Engineer: The target is the sulfurtransferase complex subunit TusB from Salinimonas: MLISISNTTLSDDRLCMLRSMQNASVVLMGDGVYLCERLNDMGVDVMVYQPDAQTRGVDTSKYRTLNAASLVNLSDNHKTWVSW

The starting binder is a nanobody: QVQLVESGGGLVQAGGSLRLSCAASGRTESIALMGWFRQAPGKEREFVAVVPWREGTADYAHSVKGRFTISRDNAKNTVYLQMNSLKPEDTAVYYCAVFEKVSYYGYSEYWGQGTQVTVSS

Predicted complex (target, then binder):
Amino acid sequence: MLISISNTTLSDDRLCMLRSMQNASVVLMGDGVYLCERLNDMGVDVMVYQPDAQTRGVDTSKYRTLNAASLVNLSDNHKTWVSW
Amino acid sequence: QVQLVESGGGLVQAGGSLRLSCAASGRTESIALMGWFRQAPGKEREFVAVVPWREGTADYAHSVKGRFTISRDNAKNTVYLQMNSLKPEDTAVYYCAVFEKVSYYGYSEYWGQGTQVTVSS
Repeated sequence: MLISISNTTLSDDRLCMLRSMQNASVVLMGDGVYLCERLNDMGVDVMVYQPDAQTRGVDTSKYRTLNAASLVNLSDNHKTWVSW
Repeated sequence: QVQLVESGGGLVQAGGSLRLSCAASGRTESIALMGWFRQAPGKEREFVAVVPWREGTADYAHSVKGRFTISRDNAKNTVYLQMNSLKPEDTAVYYCAVFEKVSYYGYSEYWGQGTQVTVSS
């Protein structure tokens, strides 16, 4: 499944779930881009929507990034998109 | 609000099986994910299994993959956890959980009261 995260207010149980899931693709967008270091440090593999990171001054050199076209391609390859 | 009712827990010998049920009611149209967590005494609550609401592929914690199967009955707004090859380490209170999409009030998670599963050796 595809999980998009657009804000910084994730509960501990959601974080536990992200750490334990094996078949989730996690995309950070909006204010969620600020979570990239925290999630990476917890072992959660993330992709970052580059336009939102750029406008927020977030350094994405260590992460996989997406533009609008690659985000659309990613969404087409998943039956389920969950917005968090 | 979403209300959750778990059932199906109990005492079982190691190697045995149990099936847990969780029925959701109330405002179910906003549900994104439904699943199971468990908590053993003195430990933090841990993830067990999750399935997307209505359709999609389930996901499992590594410790239960291959032994546990989550499924859903969309007509009854119910998820099931089939637990096979049970081990004493699976002993815990099992909680049904619902995770809503981003809600009017921030994030929303709803939890059942829990059902005890005890696996004896």

How does it sit?

Analyst: The structures and binding outcomes here are all computed, not measured. Numbering runs sequentially along each chain, without an antibody scheme. The binder's Phe37, Phe47 and Val50 gather around Met17 on a target helix. On that helix, target Asp13 and Arg14 form salt bridges with binder Arg45 and Glu109, respectively. CDR2 meets the target's Met21 to Asn23 loop, while binder Leu33 and Val102 rest against its strands.

Engineer: Binder Pro52, in CDR2, lies against target Met1 and Thr80. True or false: P52Y changes predicted binding very little.

Analyst: False; predicted binding deteriorates sharply. No reliable pose emerges, so perhaps this design cannot accommodate the larger ring.

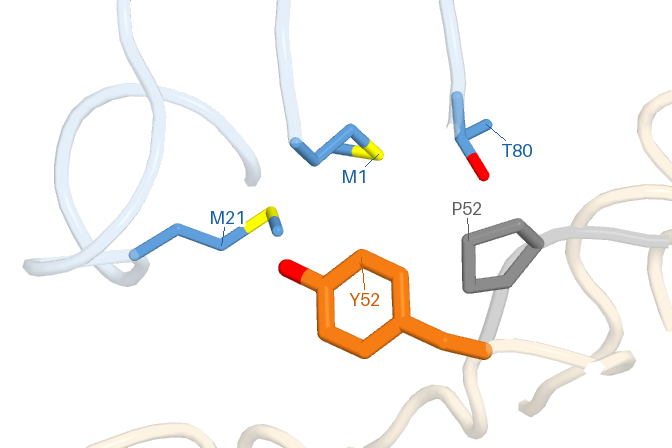
P52Y, with the old side chain gray, the new one orange, and target Met1, Met21 and Thr80 blue. Throughout, dashed lines are the polar contacts of just the one model drawn; a bond that most other predictions lack is treated as absent in the text.

Engineer: Binder Asp59, also in CDR2, touches target Met21, Gln22 and Asn23, hydrogen bonding to the backbone of the latter two. Is D59F affinity-enhancing, affinity-reducing or neutral?

Analyst: Strongly affinity-reducing in the prediction, with no dependable pose. Phenylalanine's side chain cannot accept those hydrogen bonds, a likely cause.

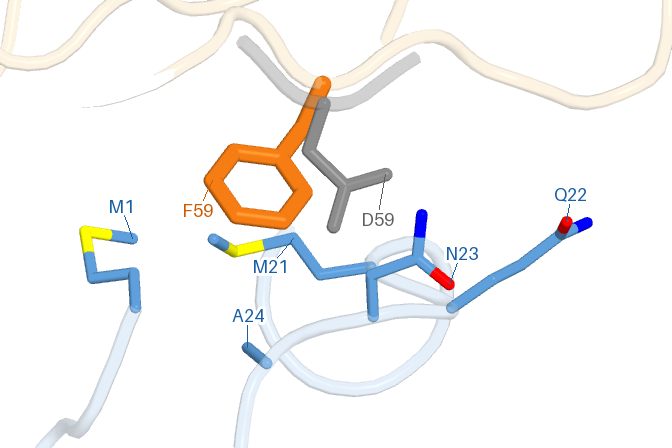
D59F beside target Met1 and Met21 through Ala24.

Engineer: D59Y replaces the same loop-binding aspartate with tyrosine. Will this variant bind worse?

Analyst: Yes, it is predicted to bind far worse, and its placement is uncertain. A hydroxyl on a long ring probably cannot stand in for a compact carboxylate.

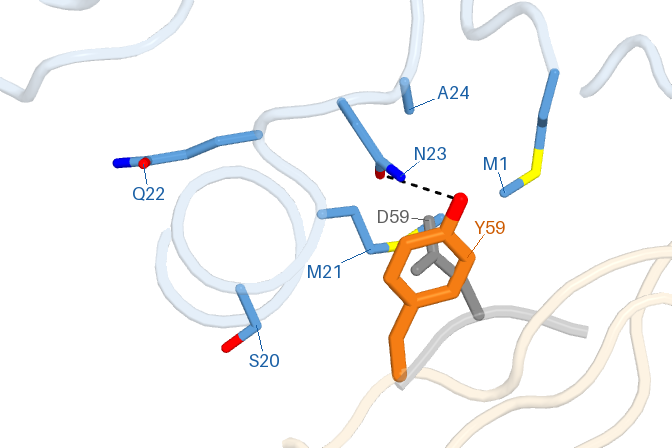
D59Y beside target Met1 and Ser20 through Ala24.

Engineer: Binder Ser108, in CDR3, hydrogen bonds through its backbone to target Arg14. How would you characterise S108Y?

Analyst: Neutral: predicted binding is about the same. The tyrosine only grazes Arg14, while the backbone of binder Gly56 gains a hydrogen bond to target Thr80. These changes may offset each other, and the starting design stays.

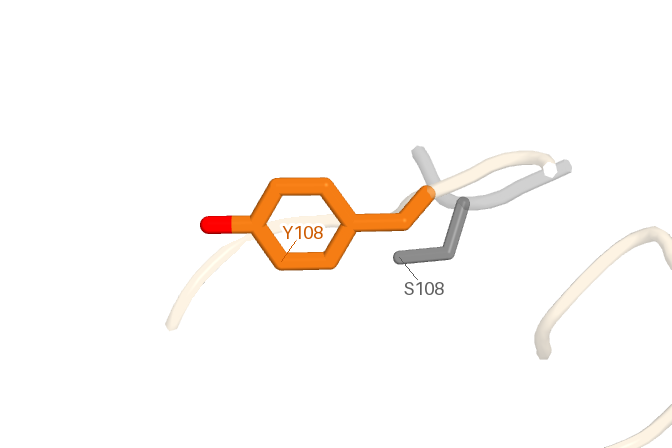
S108Y, with no target residue near enough to draw.

Engineer: Binder Tyr107, next door, only brushes target Thr9 and Arg14. Is Y107M deleterious?

Analyst: No, it is predicted to be advantageous, and it carries forward. Met107 lies against target Val82, Ser83 and Trp84, and its backbone hydrogen bonds to Arg14. A flexible, nonpolar chain seems to suit this strand, enough to outweigh binder Leu33 losing Trp84 and binder Phe99 and Glu100 losing their contacts with Arg14.

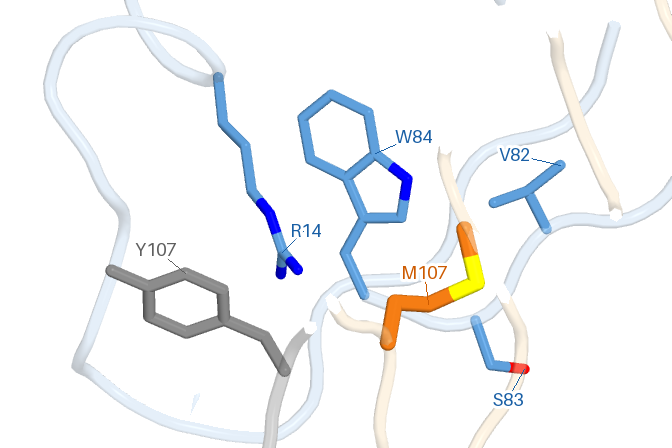
Y107M near target Arg14, Val82, Ser83 and Trp84, with the old binder laid onto the new pose.

Engineer: With Met107 in place, binder Asp59 still holds the backbone of target Gln22 and Asn23. Is binding worse or better with D59F now?

Analyst: Far worse than the best design so far, by prediction. No convincing pose appears, so the new strand contacts apparently cannot make up for removing the carboxylate.

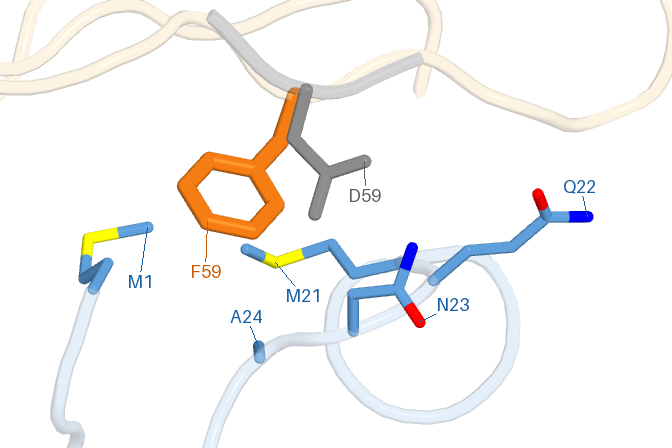
D59F near target Met1 and Met21 through Ala24.

Engineer: Binder Glu109, in CDR3, hydrogen bonds to target Ser11 and lies against Arg14 in a salt bridge. True or false: E109A makes little difference.

Analyst: False; modelled binding falls steeply, leaving no trustworthy pose. Alanine offers neither a charge nor a side-chain hydrogen bond, and this site probably needs at least one.

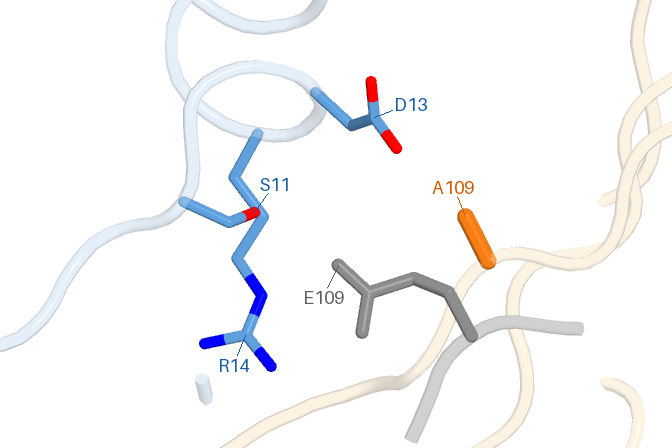
E109A beside target Ser11, Asp13 and Arg14.

Engineer: D59E lengthens the binder acid that bonds to the backbone of target Gln22 and Asn23. How would you classify its effect on affinity?

Analyst: Affinity-reducing, as computed. Glu59 still touches target Met21 and bonds to the Asn23 backbone, but both it and binder Tyr60 lose their hydrogen bonds to Gln22. The charge is unchanged, which suggests that reach matters too.

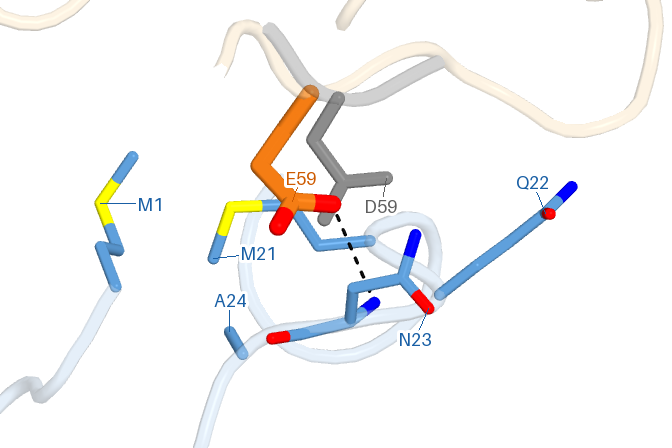
D59E beside target Met1 and Met21 through Ala24.

Engineer: Binder Tyr105, in CDR3, makes only glancing contact with target Ser6, Ser83 and Trp84. Is the Y105I variant going to bind worse?

Analyst: Yes, far worse in the prediction. Ile105 finds no consistent contact, and binder Met107 loses target Val82. The tyrosine may support the shape of CDR3, but the contacts do not explain so large a drop.

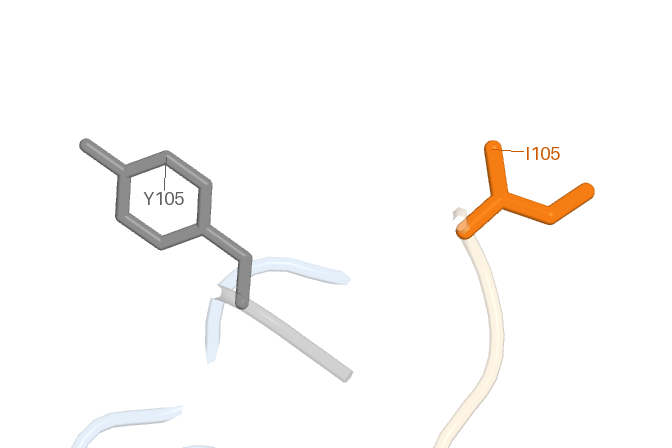
Y105I, with the old binder laid onto the new pose and no target residue near enough to draw.

Engineer: D59N puts an amide in place of the binder carboxylate holding target Gln22 and Asn23. Characterise its effect.

Analyst: Unfavourable: predicted binding suffers greatly. Asn59 retains only target Met21, and binder Tyr60 loses its bond to Gln22, although binder Glu55 picks up target Lys79. Asparagine is about the same size but is probably a poorer acceptor for the loop's backbone NH groups.

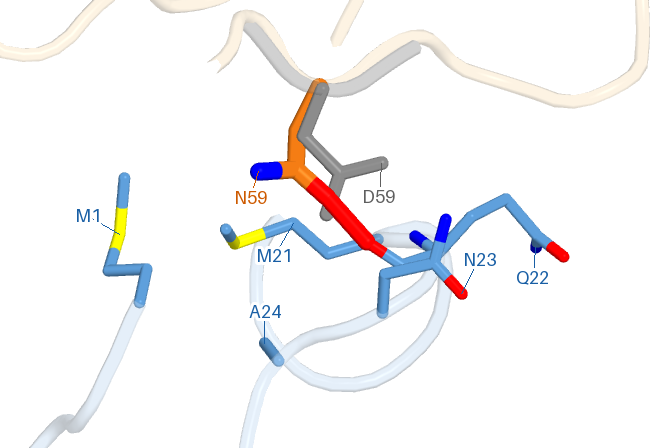
D59N beside target Met1 and Met21 through Ala24.

Engineer: E109D shortens the binder acid that meets target Ser11 and Arg14. Is that deleterious?

Analyst: No, predicted binding improves, and the swap joins Y107M. Asp109 keeps the hydrogen bond and salt bridge, despite sitting near the like charge of target Asp13. Binder Leu33 gains target Met17 and Trp84, and binder Phe99 regains Arg14. Meanwhile, binder Phe37 loses Met17, and binder Met107 loses Val82 and its bond to Arg14. The shorter acid may let the surrounding residues settle more favourably.

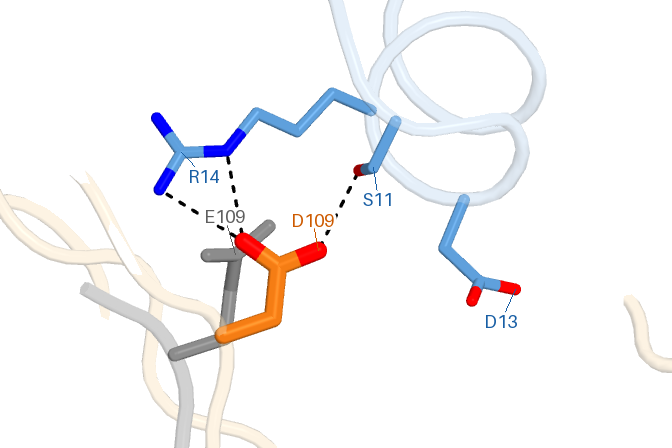
E109D beside target Ser11, Asp13 and Arg14.

Engineer: In the Y107M/E109D design, binder Pro52 still touches target Met1 and Thr80. Is binding worse or better with P52Y here?

Analyst: Better, by prediction, and the swap is kept. The pose shifts, and Tyr52 nestles against target Met1, Met21, Asn23 and Ala24, hydrogen bonding to the Asn23 backbone. Binder Leu33 trades target Met17, Val82 and Trp84 for Met21, while binder Phe37 and Phe47 gain target Met17 and Cys16, respectively. This swap fares badly in the starting design, so one or both retained swaps probably make the new pose accessible.

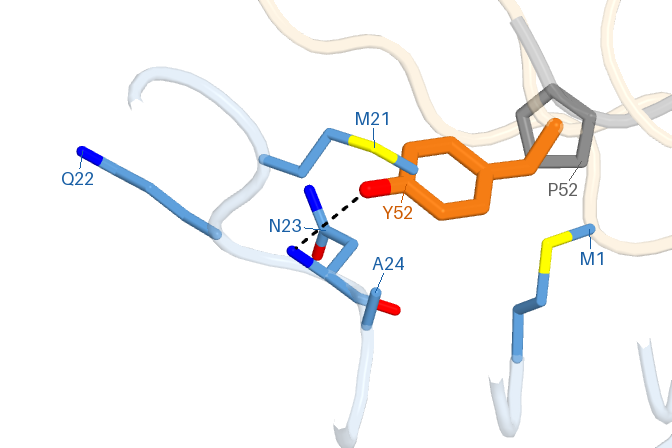
P52Y near target Met1 and Met21 through Ala24, with the old binder laid onto the new pose.

Engineer: Binder Asp109 now has just its salt bridge to target Arg14. True or false: D109Q changes little relative to the best design so far.

Analyst: False; computed binding deteriorates badly, and the pose is unresolved. With both acids accepted and both alanine and glutamine disfavoured, negative charge looks like the requirement.

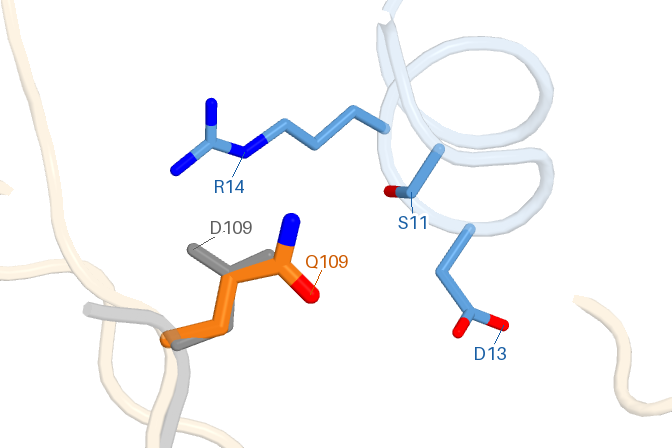
D109Q near target Ser11, Asp13 and Arg14, with the variant laid onto the earlier design's pose.

Engineer: Binder Leu33, in CDR1, rests against target Met1 and Met21. Does L33Y enhance affinity, reduce it or leave it alone?

Analyst: It greatly reduces predicted affinity, with no reliable placement. Tyrosine may be too bulky or too polar for the space beside these methionines.

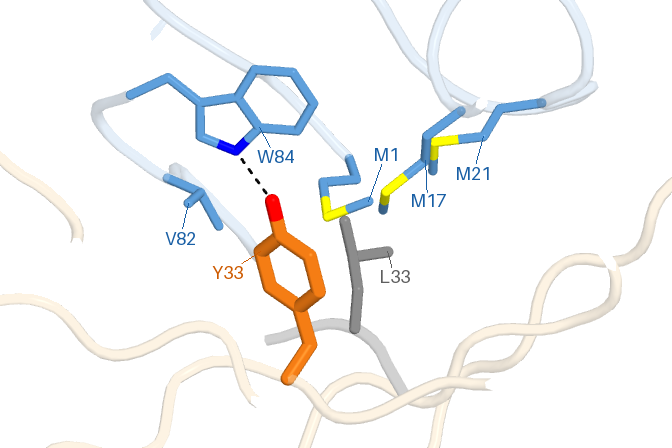
L33Y among target Met1, Met17, Met21, Val82 and Trp84.

Engineer: Binder Asp59 now touches target Ser20 through Gln22, and bonds to the Asn23 side chain as well as the loop backbone. Will D59I bind worse?

Analyst: Yes, it is expected to bind far worse, and no clear pose emerges. Isoleucine's nonpolar side chain presumably leaves those hydrogen-bonding groups without a partner.

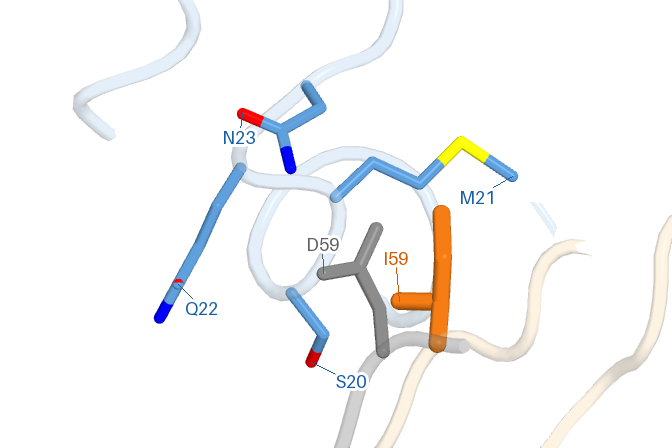
D59I beside target Ser20 through Asn23.

Engineer: Given those same contacts with the target loop, how would you characterise D59N in this design?

Analyst: Very unfavourable for predicted binding. Asn59 keeps target Met21 and the Gln22 backbone bond but loses Asn23. The pose shifts: binder Leu33 returns from Met21 to target Met17, Val82 and Trp84, while binder Tyr52 and Phe47 lose target Met1 and Cys16, respectively. The carboxylate seems to help hold the whole arrangement.

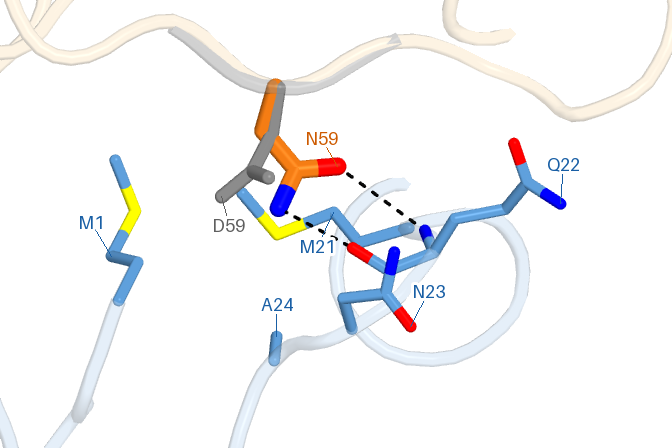
D59N near target Met1 and Met21 through Ala24, with the old binder laid onto the new pose.

Engineer: Binder Glu55, in CDR2, touches target Met1 and Lys79 and hydrogen bonds to Thr80. Is E55L deleterious?

Analyst: Yes, severely so in the prediction. Leu55 has no lasting contact, binder Tyr52 loses target Ala24, and binder Ala58 and Asp59 lose hydrogen bonds to target Asn23. Binder Phe99 and Val102 gain target Trp84 and Trp81, respectively, without making up the loss. Glutamate's polar tip probably helps secure CDR2.

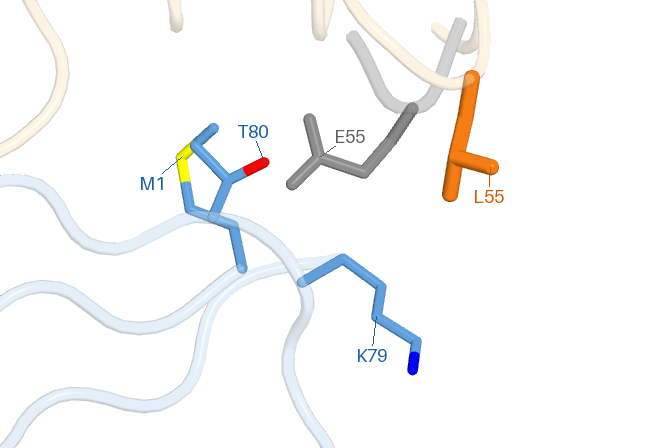
E55L beside target Met1, Lys79 and Thr80.

Engineer: Binder Ala32, in CDR1, just skims target Met1, Thr80 and Val82. Is binding worse or better with A32Y?

Analyst: Much worse, as modelled, with no dependable pose. Light contact need not mean spare room, and the ring may crowd the target's strands.

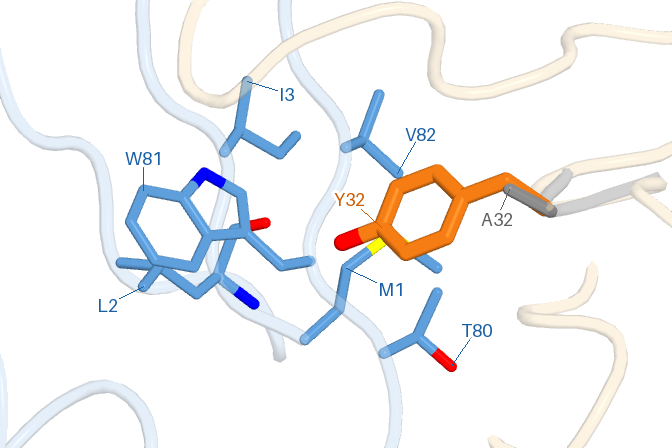
A32Y near target Met1 through Ile3 and Thr80 through Val82, with the variant laid onto the earlier design's pose.

Engineer: Binder Tyr52 touches target Met1, Met21, Asn23 and Ala24 and bonds to the Asn23 backbone. True or false: Y52L leaves binding much as it is.

Analyst: False; predicted binding drops sharply. The pose shifts, and Leu52 meets target Thr80 and Val82 instead. Binder Leu33 and Phe47 change partners, and binder Phe37 loses target Met17. Leucine likely lacks the reach and hydroxyl needed to hold the loop, though this variant does not separate the two.

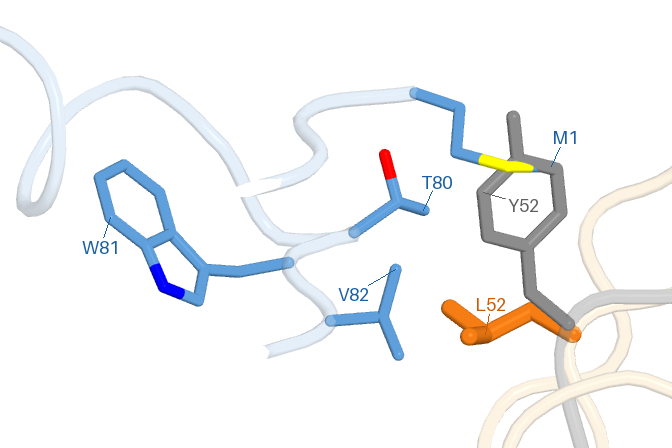
Y52L near target Met1 and Thr80 through Val82, with the old binder laid onto the new pose.

Engineer: Which design is best overall?

Analyst: P52Y/Y107M/E109D, which has a confidently modelled interface and is predicted to bind far better than the start: QVQLVESGGGLVQAGGSLRLSCAASGRTESIALMGWFRQAPGKEREFVAVVYWREGTADYAHSVKGRFTISRDNAKNTVYLQMNSLKPEDTAVYYCAVFEKVSYYGMSDYWGQGTQVTVSS

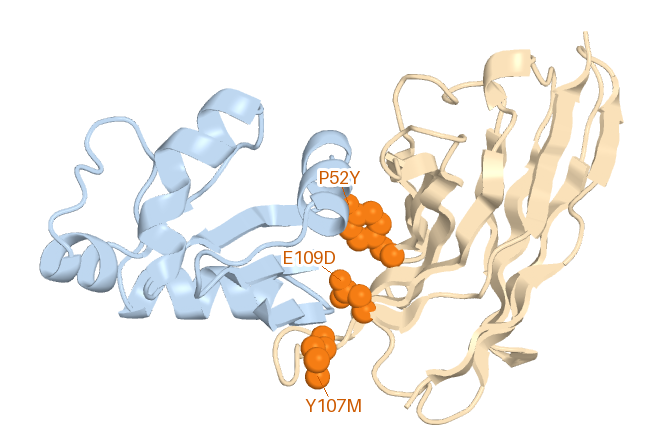
The whole final complex, with the target pale blue, the binder pale orange and the side chains changed by P52Y/Y107M/E109D as orange spheres.

Engineer: What does this target want from a binder?

Analyst: At the target's Met21 to Asn23 loop, the predictions favour aspartate at binder position 59, where even glutamate and asparagine fall short. They favour tyrosine at 52 when Met107 and Asp109 are present. Methionine at 107 helps when introduced, although it is not among the main contacts of the final pose.

Along the helix, they favour an acid at binder position 109, preferably aspartate, facing target Arg14. Binder Arg45 pairs with target Asp13, and binder Phe37, Phe47, Val50 and Phe99 surround target Met17, though no swap tests these. Binder Glu55 supplies a polar contact to target Thr80, and binder Lys101 and Ser103 pair backbone to backbone with target Ser83.

The predictions argue against removing the binder's acids at 55, 59 or 109, putting tyrosine in place of the smaller nonpolar Ala32 or Leu33, and trading Tyr52 for leucine or Tyr105 for isoleucine.